# Antibody Fv variants against the TcpA TIR domain

The target is the TIR domain of the NAD(+) hydrolase TcpA from a Theionarchaea archaeon.

Target (residues unprefixed): FEYDVFICHAHEDKEFFVRELAEKLHSKGLRVWYDEFTLSLGDNLRRSIENGLAKSRYGIVVLSKRFFEKEWPQKELDGLVAKEVEGKKVILPVWHGITREEVQSFSSILANRLAASSEKGIDYVVNEILRVL

Starting Fv and first baseline (heavy chain H:, light chain L:, each numbered sequentially): VH: QVQLVQSGAEVKKPGSSVKVSCKASGGTYDYYYISWVRQAPGQGLEYLGYIASDTGVTNYNEKFKGRVTITADKSTSTAYMELSSLRSEDTAVYYCARYDYGRNKYEPPIMVWGQGTMVTVSS VL: DVVMTQSPLSLPVTLGQPASISCRSSQSLLTFHGELILNWFQQRPGQSPRRLIYKASIRDSGVPDRFSGSGSGTDFTLKISRVEAEDVGVYYCMQSLQFPRTFGQGTKLEIK

The two are predicted to dock like this:
């Protein structure tokens, strides 16, 4: 793979969270791809994830209120959990500024997936991602 | 066209606290960040921290951690910065600055500043 | 923290002439994918700051094209091609790659 991870995120989360996450993961030796995975209303989530996984071992999806406000089709949201390559889950959700109850209001399947929360700080999220890789 | 209006000037004694408000009017975006920056008389700008207006997620400059609290009330479109255990070196103009992102990722980010609030700490 | 150092701190300029302000960071502001996370602000007398430039070279909305920014790694420059009376004020660079965001000391631009 050309990249170890890509980071799919709402564009509003880039400057204050995703850039720092990407820089920290890169400083730990990971090949990170994220600029082309900046999403706004009207983008295609499924295609973005497929494109990212074609060149990356794993995909990080930053789940925030701003991410869900992009109005993704329910099938695409629920399908994130099901992405597997060679028996491994390849989508790593990160909760950013959002509670489990709020995630559940958009997808109960996503809300039940183990995820790192940014409430414990960005270094915690980095460490949880590194544990999986 | 977001406009930020801050609360009025304050005179405080050492050891007390101050809470400055920053009210937004106009604007069409539901999600934005508020930063707080101060400027001592005749000096440059110093960053205090930020809050995400919708979630309350904050980050504080370590220099002020333990003394600064940034909050937001989305229902009134108002952010607050509280600085405790005031010292004479905290005398400064305190600014809020708002970062708005449009719905389209290709729209440039908009940055707007409040008019500033003078806080004077003297005995 | 990333230390930002500006020069000159005082810049008297003849009306209509160019002006140049330098800013140096103690650490590179270049992201691993090639962006420079450096901002320039103008503070006119008695006013709050206004962003002029972000990502080292991109003018903010409503900023005249006589303002331009450039830089690499740790060295950045703000240029005003032809100074006008309304350009009087203090100019600050600010890095926003690492938290906390940090400012230079400011450069006071005055008309001779």
């Amino acid at each position: 793979f050309e990249y170890d991870v890509f980071i799919c995120h709402a564009h509003e989360d880039k400057e204050f969270f995703v850039r720092e996450l990407a820089e920290k993961l890169h400083s730990k030796g990971l090949r990170v791809w994220y600029d082309e995975f900046t999403l706004s209303l009207g983008d295609n989530l499924r295609r973005s994830i497929e494109n990212g996984l074609a060149k990356s071992r794993y995909g990080i999806v930053v789940l925030s209120k701003r991410f869900f406000e992009k109005e993704w089709p329910q099938k695409e949201l629920d399908g994130l959990v099901a992405k597997e390559v060679e028996g491994k889950k390849v989508i790593l959700p990160v909760w950013h500024g959002i509670t489990r109850e709020e995630v559940q209001s958009f997808s109960s399947i996503l809300a039940n997936r183990l995820a790192a929360s940014s409430e414990k700080g960005i270094d915690y999220v980095v460490n949880e991602i590194l544990r999986v890789l | 066209q977001v406009q930020l209006v801050q609360s009025g000037a304050e005179v405080k004694k050492p050891g007390s606290s101050v809470k400055v408000s920053c009210k937004a009017s106009g604007g069409t975006y539901d999600y934005y960040y508020i930063s707080w920056v101060r400027q001592a008389p005749g000096q440059g700008l110093e960053y205090l921290g930020y809050i995400a207006s919708d979630t309350g997620v904050t980050n504080y400059n370590e220099k002020f951690k333990g003394r600064v609290t940034i909050t937001a009330d989305k229902s009134t479109s108002t952010a607050y910065m509280e600085l405790s255990s005031l010292r004479s070196e905290d005398t400064a103009v305190y600014y809020c600055a708002r970062y708005d992102y449009g719905r389209n990722k290709y729209e440039p980010p908009i940055m707007v500043w409040g008019q500033g609030t003078m806080v004077t700490v003297s005995s | 923290d990333v230390v930002m150092t500006q020069s000159p701190l005082s810049l008297p300029v003849t009306l209509g002439q160019p002006a140049s302000i330098s800013c140096r960071s103690s650490q590179s502001l270049l992201t691993f994918h090639g962006e420079l996370i450096l901002n320039w602000f103008q503070q006119r007398p008695g006013q709050s700051p206004r962003r002029l430039i972000y990502k080292a070279s991109i003018r903010d909305s409503g900023v005249p094209d006589r303002f331009s920014g450039s830089g690499s790694g740790t060295d950045f420059t703000l240029k005003i091609s032809r100074v006008e009376a309304e350009d009087v004020g203090v100019y600050y660079c600010m890095q926003s790659l690492q938290f906390p965001r940090t400012f230079g000391q400011g450069t006071k631009l005055e008309i001779k």

All structures and binding effects described here are computed predictions, not measurements.

## 1. L:T31K/L:R101M

L:T31 rests against E23, while L:R101 pairs with E15 and touches F16. Predicted binding is far weaker. The mutant yields no reliable structure, so contacts cannot explain the loss.

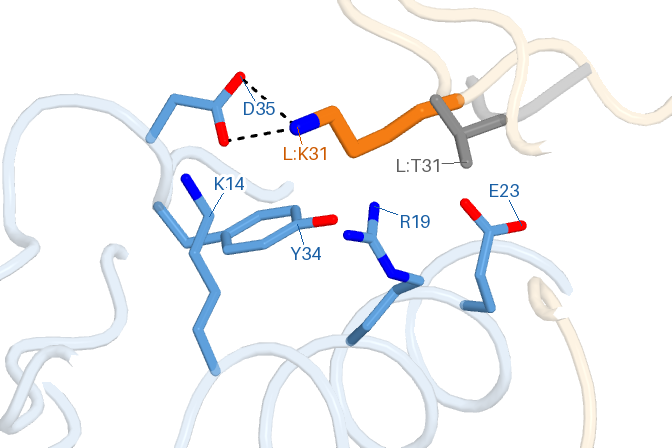
L:T31K near K14, R19, E23, Y34 and D35, with the old side chain gray, the new orange and target residues blue. These views use one predicted model apiece and draw its polar contacts as dashes; some don't hold up in repeat predictions, and the text doesn't count them.

## 2. L:T31K

The threonine against E23 is now replaced alone. Predicted affinity decreases. Lysine reaches Y34 and forms a salt bridge with D35, but neighboring L:F32 loses its backbone hydrogen bond to E23, which may outweigh these gains.

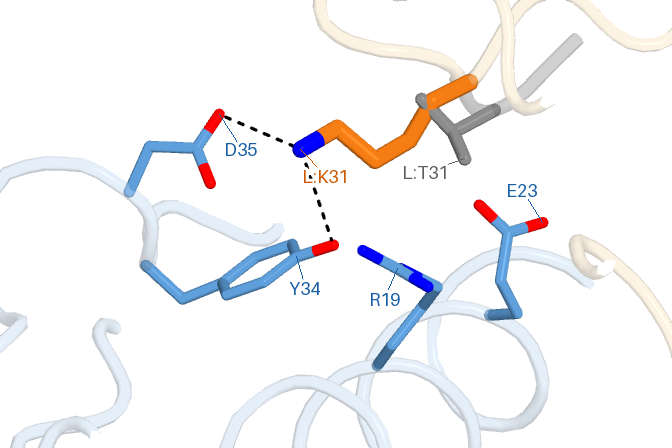
L:T31K with R19, E23, Y34 and D35.

## 3. L:F32I

L:F32 lies against A22, E23, H26, V32 and Y34. The modelled interaction gets stronger, and this mutant becomes the baseline. Isoleucine retains H26, V32, Y34 and the backbone bond to E23, while L:H33 gains contact with W33 and bonds to the Y34 backbone. A smaller side chain may let the loop settle better.

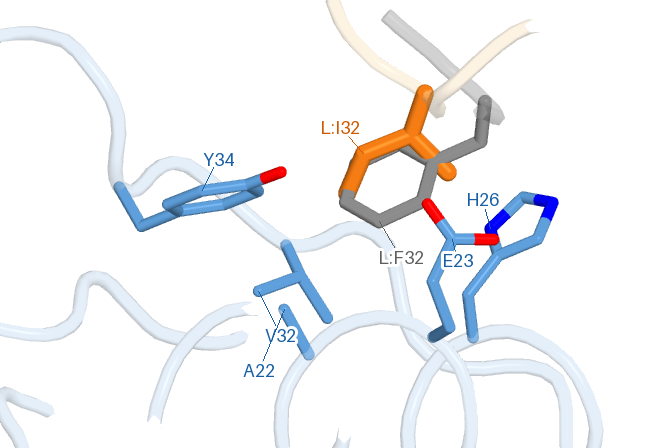
L:F32I among A22, E23, H26, V32 and Y34.

## 4. L:T31S

L:T31 now only grazes R19, E23 and Y34. The mutant is a poorer predicted binder than the baseline. Serine brushes E23 alone. With so little contact at stake, threonine's branched shape may matter mainly for supporting the loop.

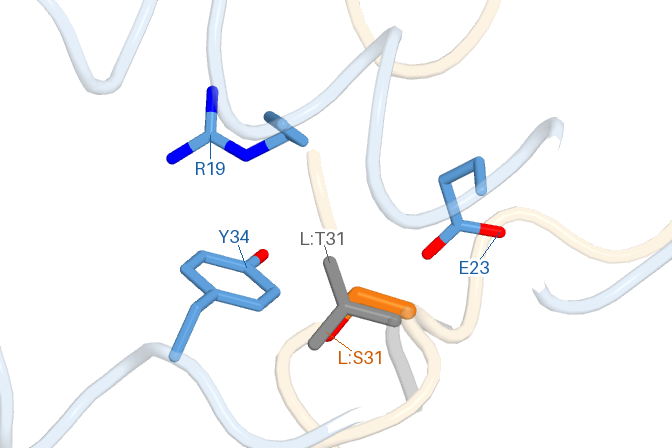
L:T31S beside R19, E23 and Y34.

## 5. H:D54L/L:R101K

H:D54 forms a salt bridge with R66; L:R101 forms one with E15 and touches F16. Predicted binding is weaker. Leucine contacts K65, and lysine scarcely reaches F16. Losing the salt bridges is a plausible cause, though neither replacement is tested alone.

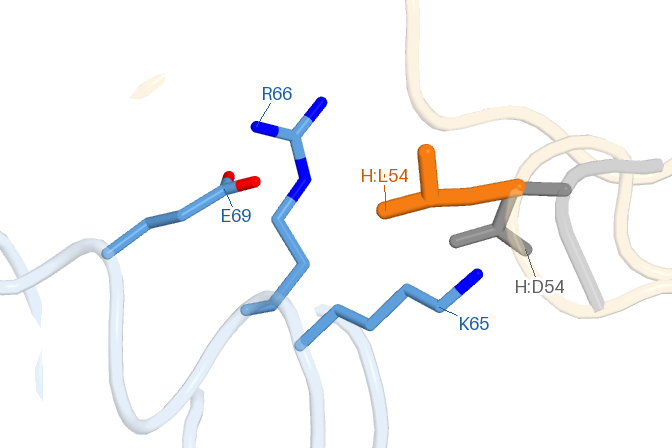
H:D54L with K65, R66 and E69.

## 6. H:K105H/L:T31Y

H:K105 touches H11, T38 and S40, bonds to the T38 backbone and pairs with D43; L:T31 makes only glancing contacts. By the model, this mutant is far less likely to bind. Its placement is too uncertain to show why.

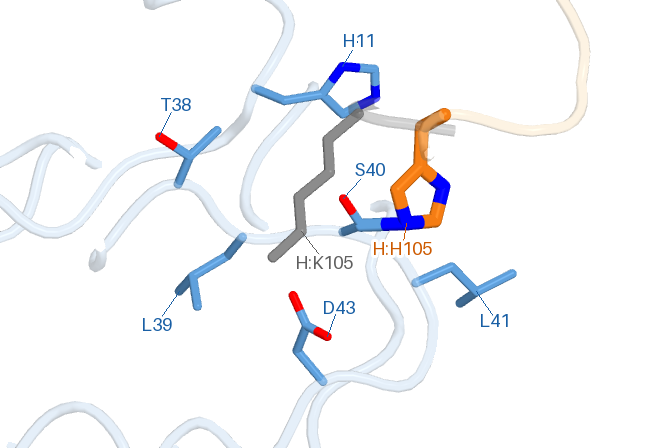
H:K105H near H11, T38, S40 and D43.

## 7. H:Y101R

H:Y101 lies against E12 and F16 and hydrogen-bonds to E15. Predicted affinity is essentially unchanged, and the baseline stays. Arginine contacts H11 and E12 and pairs with E15, but L:R101 loses its own bridge to E15, suggesting an even exchange.

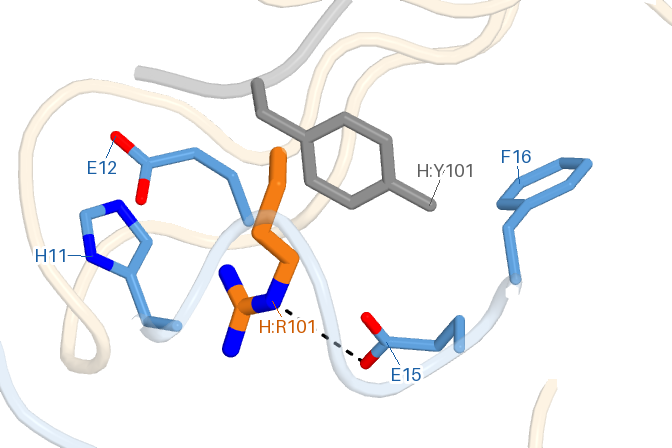
H:Y101R with H11, E12, E15 and F16.

## 8. L:H33I/L:I37Y

L:H33 touches W33, Y34 and D35 and bonds to the Y34 backbone; L:I37 meets R19. The modelled interaction gets weaker. The new isoleucine keeps only its packing against Y34 and D35. Tyrosine extends to E15, which loses its bond from H:Y101. Either missing hydrogen bond could contribute.

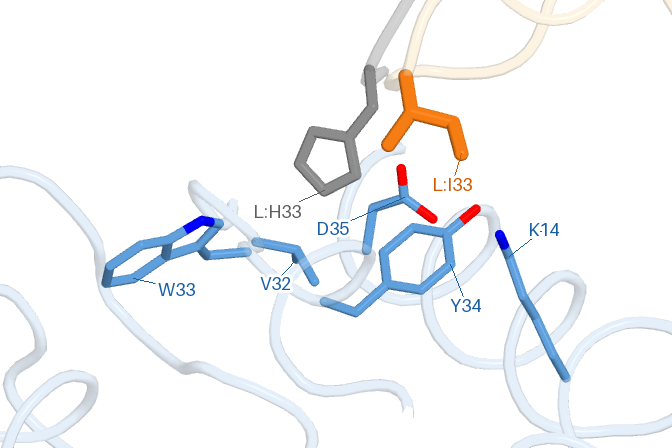
L:H33I near K14, V32, W33, Y34 and D35.

## 9. H:Y31H/L:I32H

H:Y31 contacts R66 and bonds to E69, while L:I32 sits against H26, V32 and Y34. Predicted binding is about the same, so neither replacement is kept. H:H31 preserves the E69 bond, and L:H32 adds hydrogen bonds to E23 and the V32 backbone. The cost of burying polar groups may offset these additions.

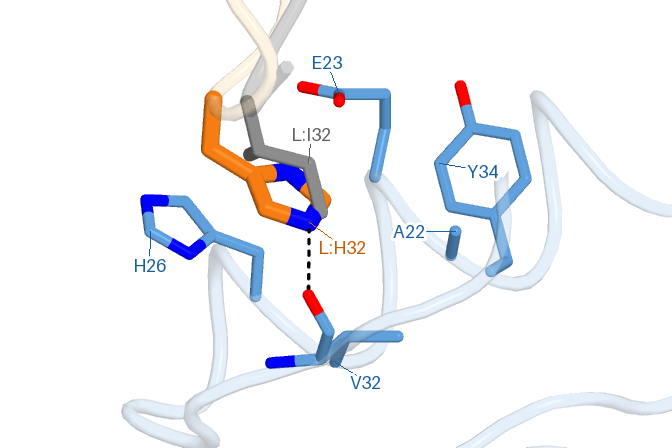
L:I32H among A22, E23, H26, V32 and Y34.

## 10. H:Y101P/L:H33D

H:Y101 engages E12, E15 and F16, and L:H33 lies along W33, Y34 and D35. Predicted affinity increases, and both replacements enter the baseline. Aspartate pairs with K14, despite sitting near the like-charged D35. The backbones of H:P101 and H:N104 bond to H11, and that of H:R103 to S40, while H:G102 and H:K105 lose hydrogen bonds. Proline may favor a useful loop shape, but its contribution is not isolated.

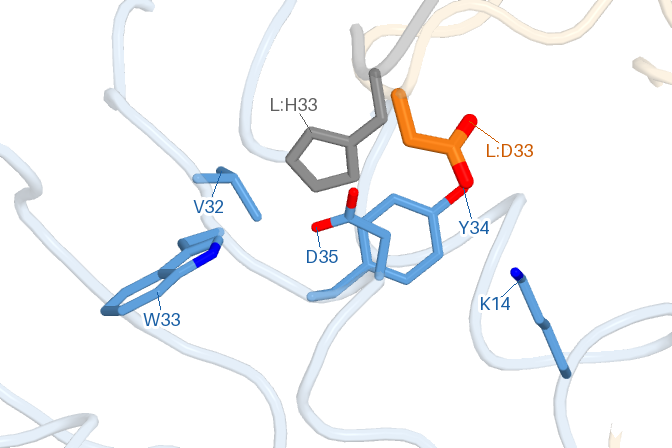
L:H33D with K14, V32, W33, Y34 and D35.

## 11. H:Y33F/L:D33N

H:Y33 touches F16 and bonds to the E12 backbone; L:D33 pairs with K14. The modelled interaction holds steady, leaving the baseline in place. Phenylalanine keeps only F16, and asparagine trades the salt bridge for a hydrogen bond to Y34. Removing a negative charge beside D35 may help compensate.

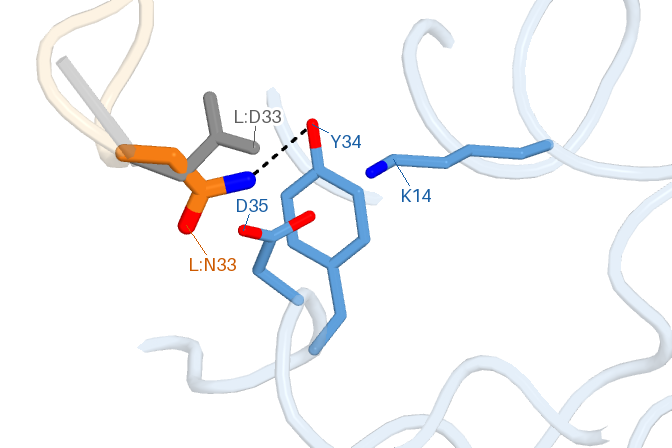
L:D33N beside K14, Y34 and D35.

## 12. H:Y31N/H:Y33L

H:Y31 now contacts E12 and R66 and bonds to D13, while H:Y33 engages E12 and F16. This mutant is a poorer predicted binder. Asparagine retains only R66 and leucine only F16, and H:Y50 loses its hold on F16. One or both aromatic rings probably support the packing here.

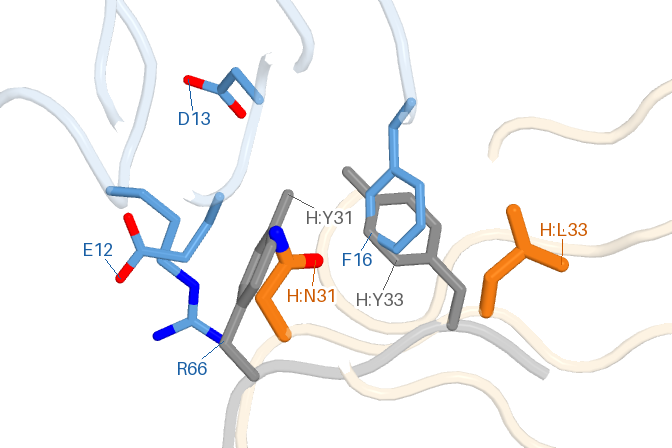
H:Y31N/H:Y33L with E12, D13, F16 and R66.

## 13. L:D33K

L:D33 pairs with K14 and lies against Y34 and D35. Predicted affinity hardly changes, and aspartate stays. Lysine pairs with D35 but sits near K14. Between these opposite charges, either sign appears to bring both attraction and repulsion.

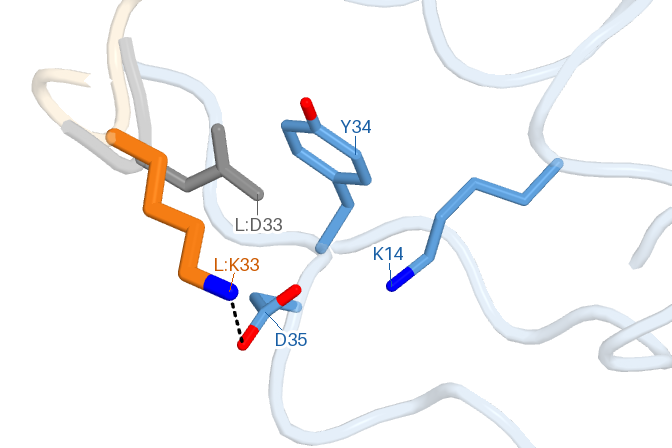
L:D33K near K14, Y34 and D35.

## 14. H:K105Q/L:E35Y

In this baseline H:K105 only skims H11 and S40, whereas L:E35 forms salt bridges with K14 and R19. By the model, the mutant is about as likely to bind, and it is not retained. Glutamine hydrogen-bonds with T38 and S40, while tyrosine merely brushes D35. Gains at one site may balance losses at the other.

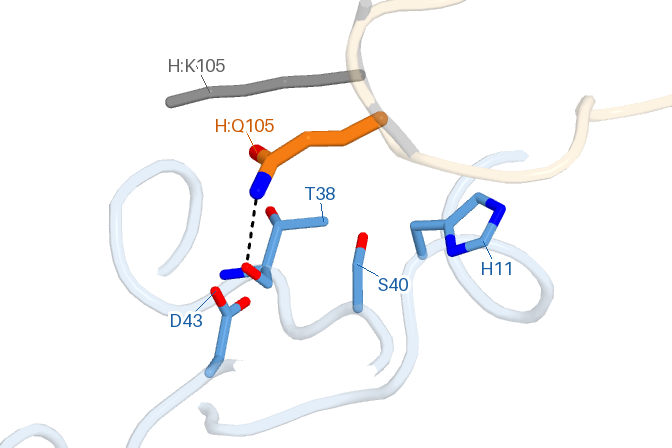
H:K105Q with H11, T38, S40 and D43.

## 15. H:K105T/L:D33R

H:K105 lightly touches H11 and S40, and L:D33 pairs with K14. The modelled interaction gets much weaker. Threonine makes little contact. Arginine pairs with D35 and E36, but L:E35 loses its bridge to R19 and lies near the like-charged D35. That disturbance may contribute, although the contacts do not clearly explain so large a loss.

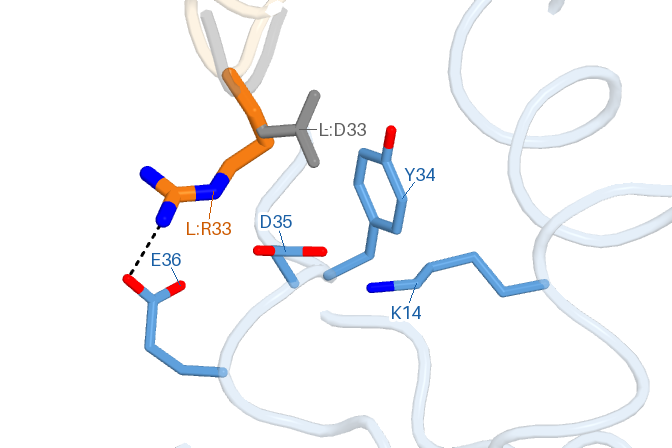
L:D33R beside K14, Y34, D35 and E36.

## 16. H:Y31F/H:T55S

H:Y31 contacts E12 and R66 and bonds to D13; H:T55 touches K65 and G97. Predicted binding is stronger, and both replacements are kept. Phenylalanine retains E12 and R66, and serine retains G97. H:D54 gains packing against R66, and H:G102 regains its backbone bond to H11. Trimming either side chain may allow a closer fit.

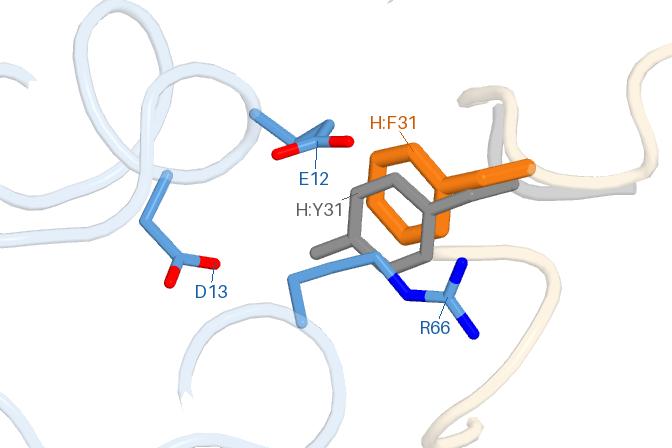
H:Y31F with E12, D13 and R66.

## What the predictions favor

Mutant 16 is the best overall and a far better predicted binder than the start, carrying H:Y31F/H:T55S/H:Y101P/L:F32I/L:H33D.

Final Fv: VH: QVQLVQSGAEVKKPGSSVKVSCKASGGTYDFYYISWVRQAPGQGLEYLGYIASDSGVTNYNEKFKGRVTITADKSTSTAYMELSSLRSEDTAVYYCARYDPGRNKYEPPIMVWGQGTMVTVSS VL: DVVMTQSPLSLPVTLGQPASISCRSSQSLLTIDGELILNWFQQRPGQSPRRLIYKASIRDSGVPDRFSGSGSGTDFTLKISRVEAEDVGVYYCMQSLQFPRTFGQGTKLEIK

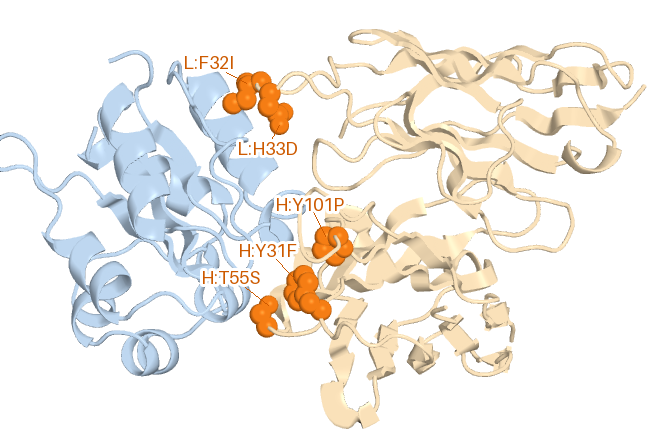
The final complex, with the target pale blue, the binder pale orange and side chains that differ from the start as orange spheres.

In the heavy chain, the predictions favor aromatic rings at H:31, against E12 and R66, and at H:33, which joins H:Y50 and H:Y99 around F16. Hydroxyls at H:31 and H:33 appear dispensable. The best design also has aspartate at H:54 facing R66, a small residue at H:55 beside G97, and proline at H:101 in a loop whose backbone bonds to H11 and S40.

In the light chain, they favor threonine at L:31 and isoleucine over phenylalanine at L:32, against H26, V32 and Y34, with the backbone bond to E23 intact. L:33 accepts polar side chains of either charge between K14 and D35.

The predictions argue against lysine or serine at L:31. On the evidence of paired replacements only, they also discourage removing both rings at H:31 and H:33, replacing H:D54 or L:R101, combining L:H33I with L:I37Y, or placing histidine or threonine at H:105. An added salt bridge is not expected to help if it displaces existing interactions.